Substitutions in a minibinder against a chalcone isomerase domain protein

The starting design is a helical minibinder of 79 residues, modelled against a chalcone isomerase domain-containing protein from Comamonadaceae.

Target: MPLARPLPSVLLQAQPGPWQLQGQGALRWSVLRLYEARLYVNVRTGLGGGLADFSVFEQASPFVLEMTYLRNLAAHDIVLAAHQEIERLRPGIDRRLLDEWCVELEACLPDLLRRDRLSTLFLPKEGVSFYCNDDLVGCIDSADFCEAFAAIWLDPATRQPALRQALLGQG

Starting design: EALEGPPFTEEEKKEFYKKMKKAIKDFRKKNEKTLSKKQLKIVKEFEAILEKGDLSSSELYELIYKIIKFLVYELKFPL

Backbone model:
């Protein structure tokens, strides 16, 4: 059955639609399912295509990456995964900056339980806002962080290319 | 805070053991020549725990957590 769950009301109040589902996929390892993911693009500005190559990320429309977690996950492990992948994708990044971003990220994120939804609103010129279920749980007001964090799933060099293709509607 | 969810039913445990034992064994066989010695040791330890199979719910959550750590640290899964 399709899941007909709308984006969080508080997210929609902060960034009005219209929102369009671009694609969806799942992250799993064999039978261990970690999360399902959906990519929504704000079509008010008419441009969602800048997500594919990241050379024009700052010109992309607002988008939401919605995770529905299928396992309980510690926030700390989410932050460690992000640290590792941002560092790999940006090998010249200032370590102090990356560490500061990860401190902020850990302060934003709760531990997540099975069936929790984490909706991450990406505003390419501004930063990122995190919504857990229907609640705003934190913001990181850095356009550089916004691009670095989105790259984990959407950069062509992602370690999960099948998930990227699915999110972009190409799989 | 602890990341233990609700207790597993016995049916849920049985299904997890069955599916995860097969998955871990299949993963090891497919990847045995490409995994590092450290990674192979970790995978074999998971197999051994699953073969014994008599975990409490708390111990099963701990095993799942260790498997997720393996996915993140060794296989570089994004979360």
């Amino acid at each position: 059955m399709p899941l007909a769950r709308p984006l969080p009301s508080v997210l929609l109040q902060a960034q009005p639609g219209p929102w369009q589902l671009q694609g969806q996929g799942a992250l799993r390892w064999s039978v261990l399912r970690l999360y399902e993911a959906r990519l929504y693009v704000n079509v008010r500005t008419g441009l969602g295509g800048g997500l594919a190559d990241f050379s024009v990320f700052e010109q992309a429309s607002p988008f939401v990456l919605e995770m529905t977690y299928l396992r309980n996950l510690a926030a700390h492990d989410i932050v460690l995964a992000a640290h590792q992948e941002i560092e790999r994708l940006r090998p010249g990044i200032d370590r102090r900056l990356l560490d500061e971003w990860c401190v902020e990220l850990e302060a934003c994120l709760p531990d997540l339980l099975r069936r929790d939804r984490l909706s991450t609103l990406f505003l390419p010129k501004e930063g990122v806002s995190f919504y857990c279920n229907d609640d705003l749980v934190g913001c990181i007001d850095s356009a550089d962080f916004c691009e670095a964090f989105a790259a984990i799933w959407l950069d062509p060099a992602t370690r999960q290319p099948a998930l990227r293709q699915a999110l972009l509607g190409q799989g | 805070e602890a990341l233990e969810g609700p207790p597993f039913t016995e049916e849920e445990k049985k299904e997890f053991y069955k599916k995860m034992k097969k998955a871990i064994k299949d993963f090891r066989k497919k990847n045995e020549k490409t995994l590092s010695k450290k990674q192979l040791k970790i995978v074999k330890e998971f197999e051994a725990i699953l073969e014994k199979g008599d975990l409490s719910s708390s111990e099963l959550y701990e095993l799942i957590y260790k498997i997720i750590k393996f996915l993140v640290y060794e296989l570089k899964f994004p979360l």

The binder's first and third helices meet a hydrophobic patch around the target's Trp29 and Leu34. Its C-terminal loop lies among the target's Leu27, Ile78 and Gln84, and its N-terminal loop reaches target Asn72. All structures and changes in binding described here are computed, and none has been checked by experiment. Each variant is built on the reference, the best design so far, and compared with it.

1. What happens on changing phenylalanine 27 to valine and valine 72 to tyrosine? A large loss is predicted. In the reference, binder Phe27 in the first helix rests on target Trp29, while Val72 in the third meets target Ala81 and Gln84. The variant cannot be placed reliably, so lost aromatic contact and crowding are only possible causes.

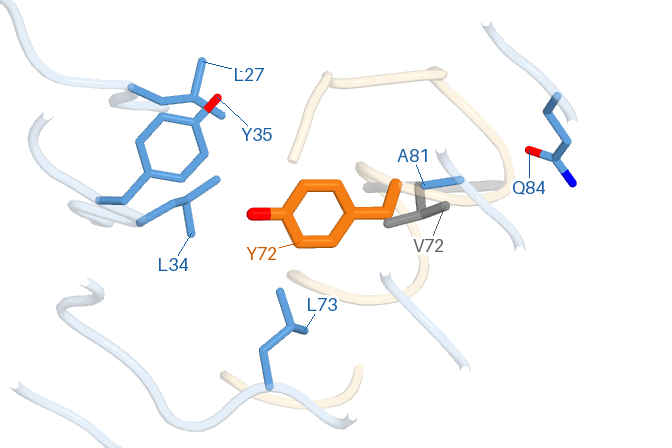
Valine 72 to tyrosine near target Leu34, Ala81 and Gln84, with the old side chain gray, the new one orange and target residues blue. Only one of the repeated predictions is pictured each time, with dashes for its possible hydrogen bonds; the text goes by what most predictions agree on, which may be fewer bonds.

2. How does the binder fare with valine 72 to threonine and leucine 75 to glycine? It is predicted to bind worse. The more polar Thr72 only grazes target Ala81 and Gln84, and Gly75 gives up leucine's contact with target Trp29. Glycine may also loosen the third helix, but the two effects cannot be separated.

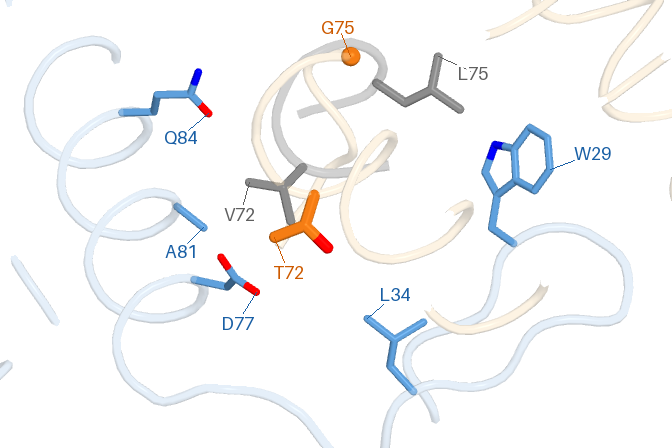
Valine 72 to threonine and leucine 75 to glycine, with target Trp29, Ala81 and Gln84.

3. What follows from glutamate 4 to lysine and tyrosine 65 to phenylalanine? The pair is predicted to be neutral, and the reference stays. Binder Glu4, in the N-terminal loop, only brushes target Asn72, while Tyr65, in the third helix, leans on target Asp77. Neither replacement keeps a steady contact, suggesting that these contacts contribute little.

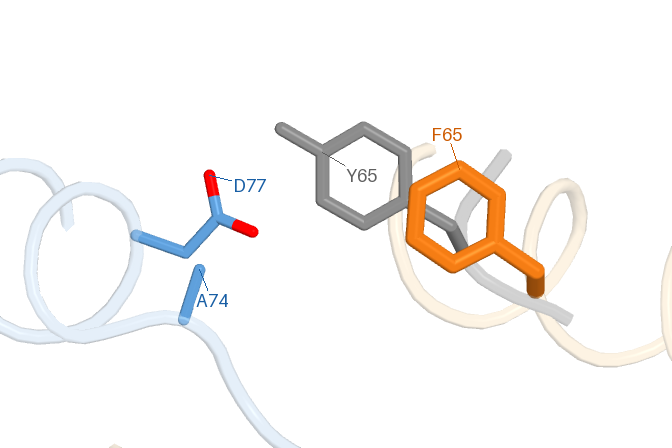
Tyrosine 65 to phenylalanine, with target Ala74 and Asp77.

4. What does leucine 79 to glutamate do? By the model, binding becomes far less likely. The binder's last residue, Leu79, nestles among target Leu73, Asp77, Ile78 and Ala81. The variant has no dependable placement, plausibly because a carboxylate is costly to bury in this mostly nonpolar pocket.

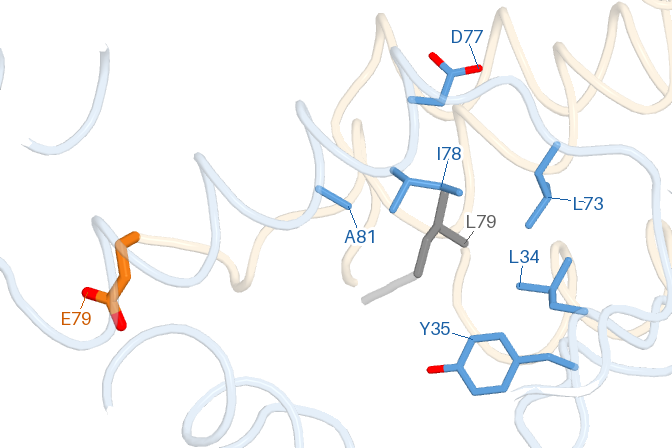
Leucine 79 to glutamate, laid onto the reference pose, with target Leu73, Asp77, Ile78 and Ala81.

5. What is the effect of leucine 71 to lysine? It is predicted to be strongly deleterious. From the third helix, binder Leu71 touches target Trp29 and Leu34. With lysine the model finds no convincing arrangement, probably because these hydrophobic neighbours cannot satisfy a charge.

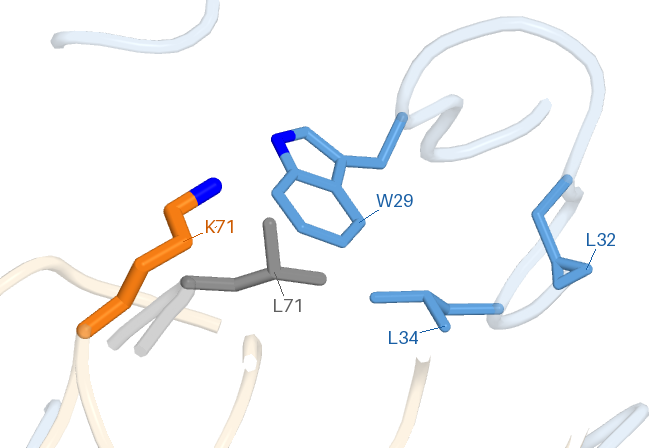
Leucine 71 to lysine, with target Trp29, Leu32 and Leu34.

6. What comes of lysine 19 to phenylalanine and leucine 79 to isoleucine? Predicted binding is about the same, so neither is kept. Binder Phe19, in the first helix, touches target Val31 as lysine does. Ile79 retains target Leu73, Asp77 and Ile78, though it loses Ala81 and a backbone hydrogen bond to target Tyr69. The pocket seems to accept another aliphatic side chain of equal size.

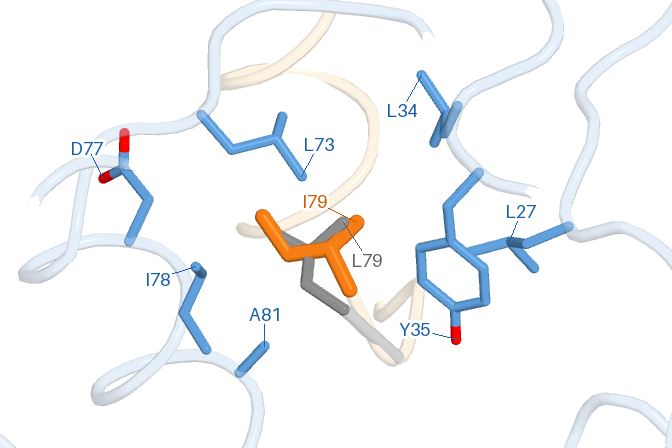
Leucine 79 to isoleucine, with target Leu73, Asp77, Ile78 and Ala81.

7. How does leucine 79 to lysine compare? The variant is predicted to bind far worse. Its position on the target is uncertain, although target Asp77, beside the original leucine, might seem a partner for lysine. With glutamate faring similarly, the pocket appears to reject either charge.

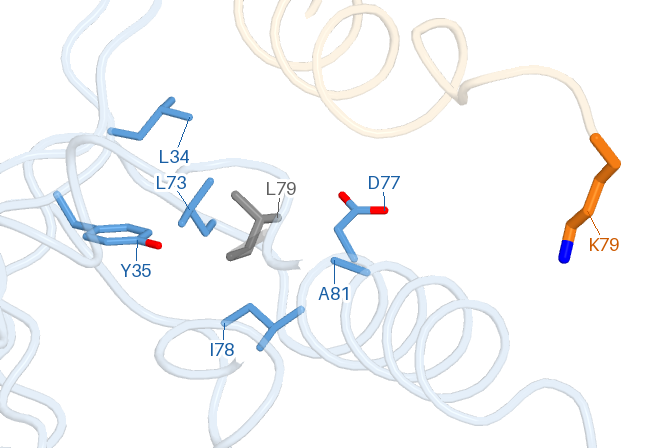
Leucine 79 to lysine, laid onto the reference pose, with target Leu73, Asp77 and Ile78.

8. What results from leucine 3 to phenylalanine and proline 78 to glutamate, one in each terminal loop? The result is a predicted loss. Binder Phe3 keeps target Ala74 but loses Leu73, Asp111 and the backbone hydrogen bond to Asn72. Glu78 gives up proline's contacts with target Leu27 and Tyr35 and lies near target Glu85, where like charges may repel. The salt bridge from binder Lys69 to target Asp77 also disappears. Either substitution could be responsible.

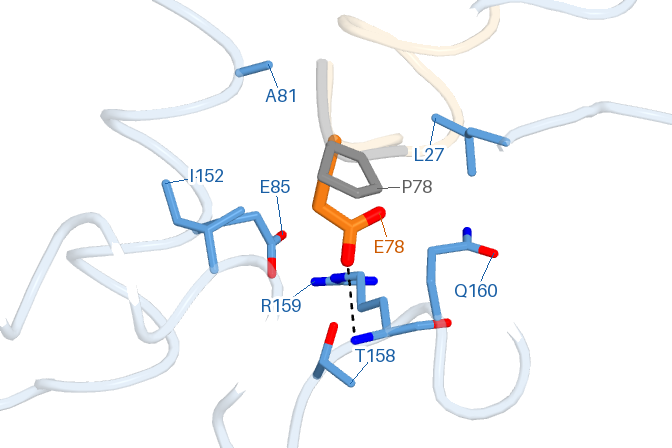
Proline 78 to glutamate, with target Leu27, Glu85, Ile152 and Gln160.

9. What about leucine 79 to phenylalanine? The model makes this variant less likely to bind. The ring keeps target Leu73 and Ile78 and reaches Leu27 and Leu34, but leaves Asp77, Ala81 and the hydrogen bond to Tyr69. Shape evidently matters alongside hydrophobicity, though the predicted cost is smaller than for a charge.

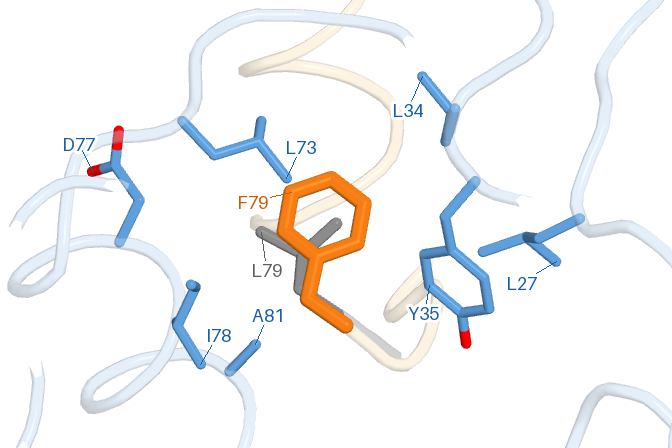
Leucine 79 to phenylalanine, with target Leu27, Leu34, Leu73 and Ile78.

10. How does the design respond to valine 72 to phenylalanine? The substitution is predicted to be deleterious. Binder Phe72 trades target Ala81 and the backbone hydrogen bond to Gln84 for target Leu34 and Leu73. Binder Tyr65 gains contacts, but Lys69 and Leu79 both lose hold of target Asp77, suggesting that the bulky ring shifts the third helix.

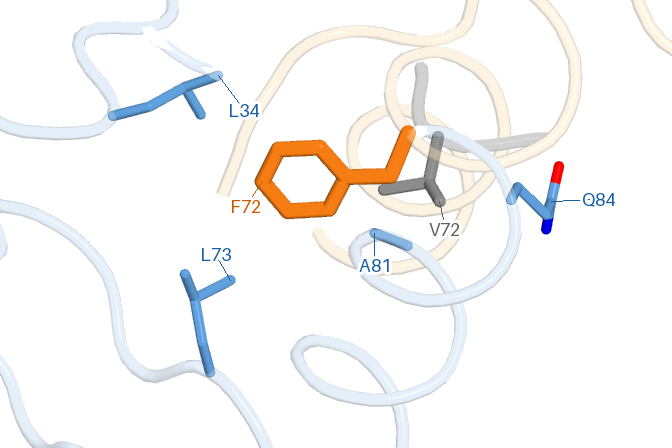
Valine 72 to phenylalanine, with target Leu34, Leu73, Ala81 and Gln84.

11. What does lysine 76 to tyrosine bring? It brings a predicted gain, and this variant becomes the reference. In the C-terminal loop, binder Lys76 hydrogen-bonds to target Gln84 and lies against Arg159. Tyr76 instead spreads across target Gln84, Glu85 and Arg88, and binder Pro78 picks up target Trp153. A neutral ring may suit this arginine-flanked surface better than another positive charge.

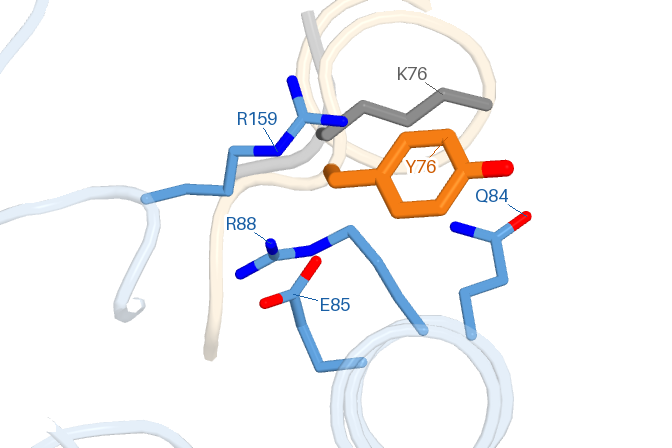
Lysine 76 to tyrosine, with target Gln84, Glu85, Arg88 and Arg159.

12. What happens with lysine 19 to aspartate and isoleucine 64 to threonine? The variant is predicted to bind better and takes over as the reference, carrying Tyr76 with it. Binder Asp19 makes only glancing contact with target Val31, Leu32 and Arg71, while Thr64, in the third helix, exchanges isoleucine's contact with target Leu32 for one with Arg71. Binder Leu3 gains target Leu113, and Pro6 a backbone hydrogen bond to target Arg114. Less positive charge near Arg71 or a reseated N-terminal loop may help, but neither substitution can be credited alone.

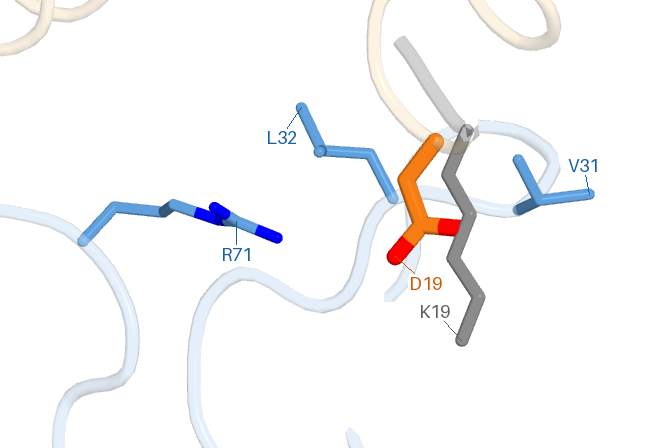
Lysine 19 to aspartate, with the old binder laid onto the new pose, near target Val31, Leu32 and Arg71.

13. What follows from phenylalanine 27 to methionine and tyrosine 76 to lysine? No real change is predicted, and the reference stands. Binder Met27 preserves the contact with target Trp29. In this reference Tyr76 holds target Arg159 through a backbone hydrogen bond, which Lys76 keeps while also touching target Gln84. The substitutions may each be harmless or may offset each other.

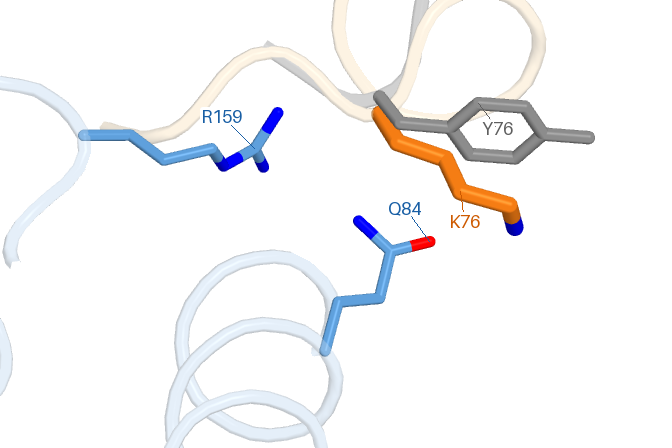
Tyrosine 76 to lysine, with target Gln84 and Arg159.

14. What does tyrosine 76 to lysine do alone? Predicted binding is worse. Binder Lys76 hydrogen-bonds to target Gln84 and lies against Arg159, while Thr64 loses target Arg71 and binder Tyr73 loses its hydrogen bond to target Asp77. This supports tyrosine at 76 and hints that Met27 compensates in the previous variant, though the contacts do not show how.

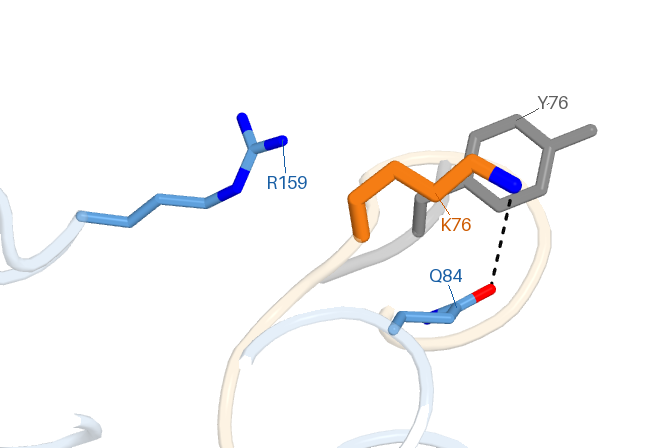
Tyrosine 76 to lysine as a single substitution, with target Gln84 and Arg159.

15. What is the outcome of phenylalanine 27 to isoleucine and leucine 71 to isoleucine? Together they give a predicted loss. Both still touch target Trp29, but binder Ile24 no longer does, and Pro6 and Phe8 part from target Arg114. Branching close to the backbone may alter how the helices sit, although neither substitution is tested alone.

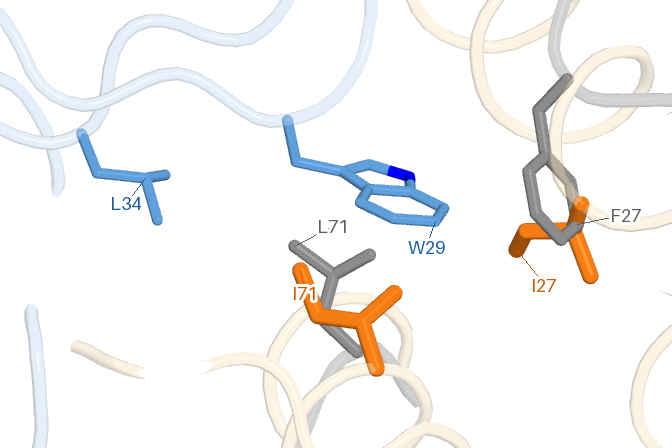
Phenylalanine 27 to isoleucine and leucine 71 to isoleucine, with target Trp29 and Leu34.

The best design overall is variant 12, which carries Asp19, Thr64 and Tyr76. It is predicted to bind far better than the start, with a confidently modelled interface.

Final design: EALEGPPFTEEEKKEFYKDMKKAIKDFRKKNEKTLSKKQLKIVKEFEAILEKGDLSSSELYELTYKIIKFLVYELYFPL

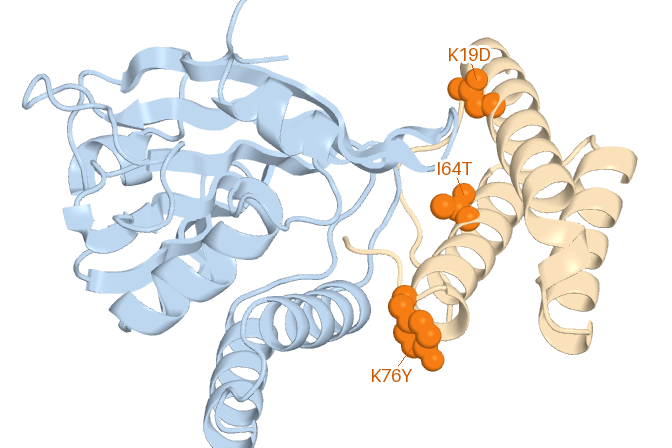
The final complex, with the target pale blue, the binder pale orange and side chains that differ from the start as orange spheres.

The predictions favor a hydrophobic cover for target Trp29 and Leu34, supplied by binder Leu71, Phe77 and Phe27, with methionine a possible alternative at 27. They favor leucine, or perhaps isoleucine, at binder position 79 beside target Ile78 and Ala81, a compact valine at 72 and tyrosine at 76. Around this core, the final model pairs binder Lys69 with target Asp77 and binder Glu12 with target Arg114 and Arg115, while the N-terminal loop runs along target Asn72 and Arg114. Asp19 and Thr64 are favored as a pair.

The predictions argue most strongly against either charge at binder position 79 and lysine at 71. They also disfavor aromatic bulk at 72 or 79 and, less certainly because each comes with another substitution, glycine at 75, glutamate at 78 and valine or isoleucine at 27.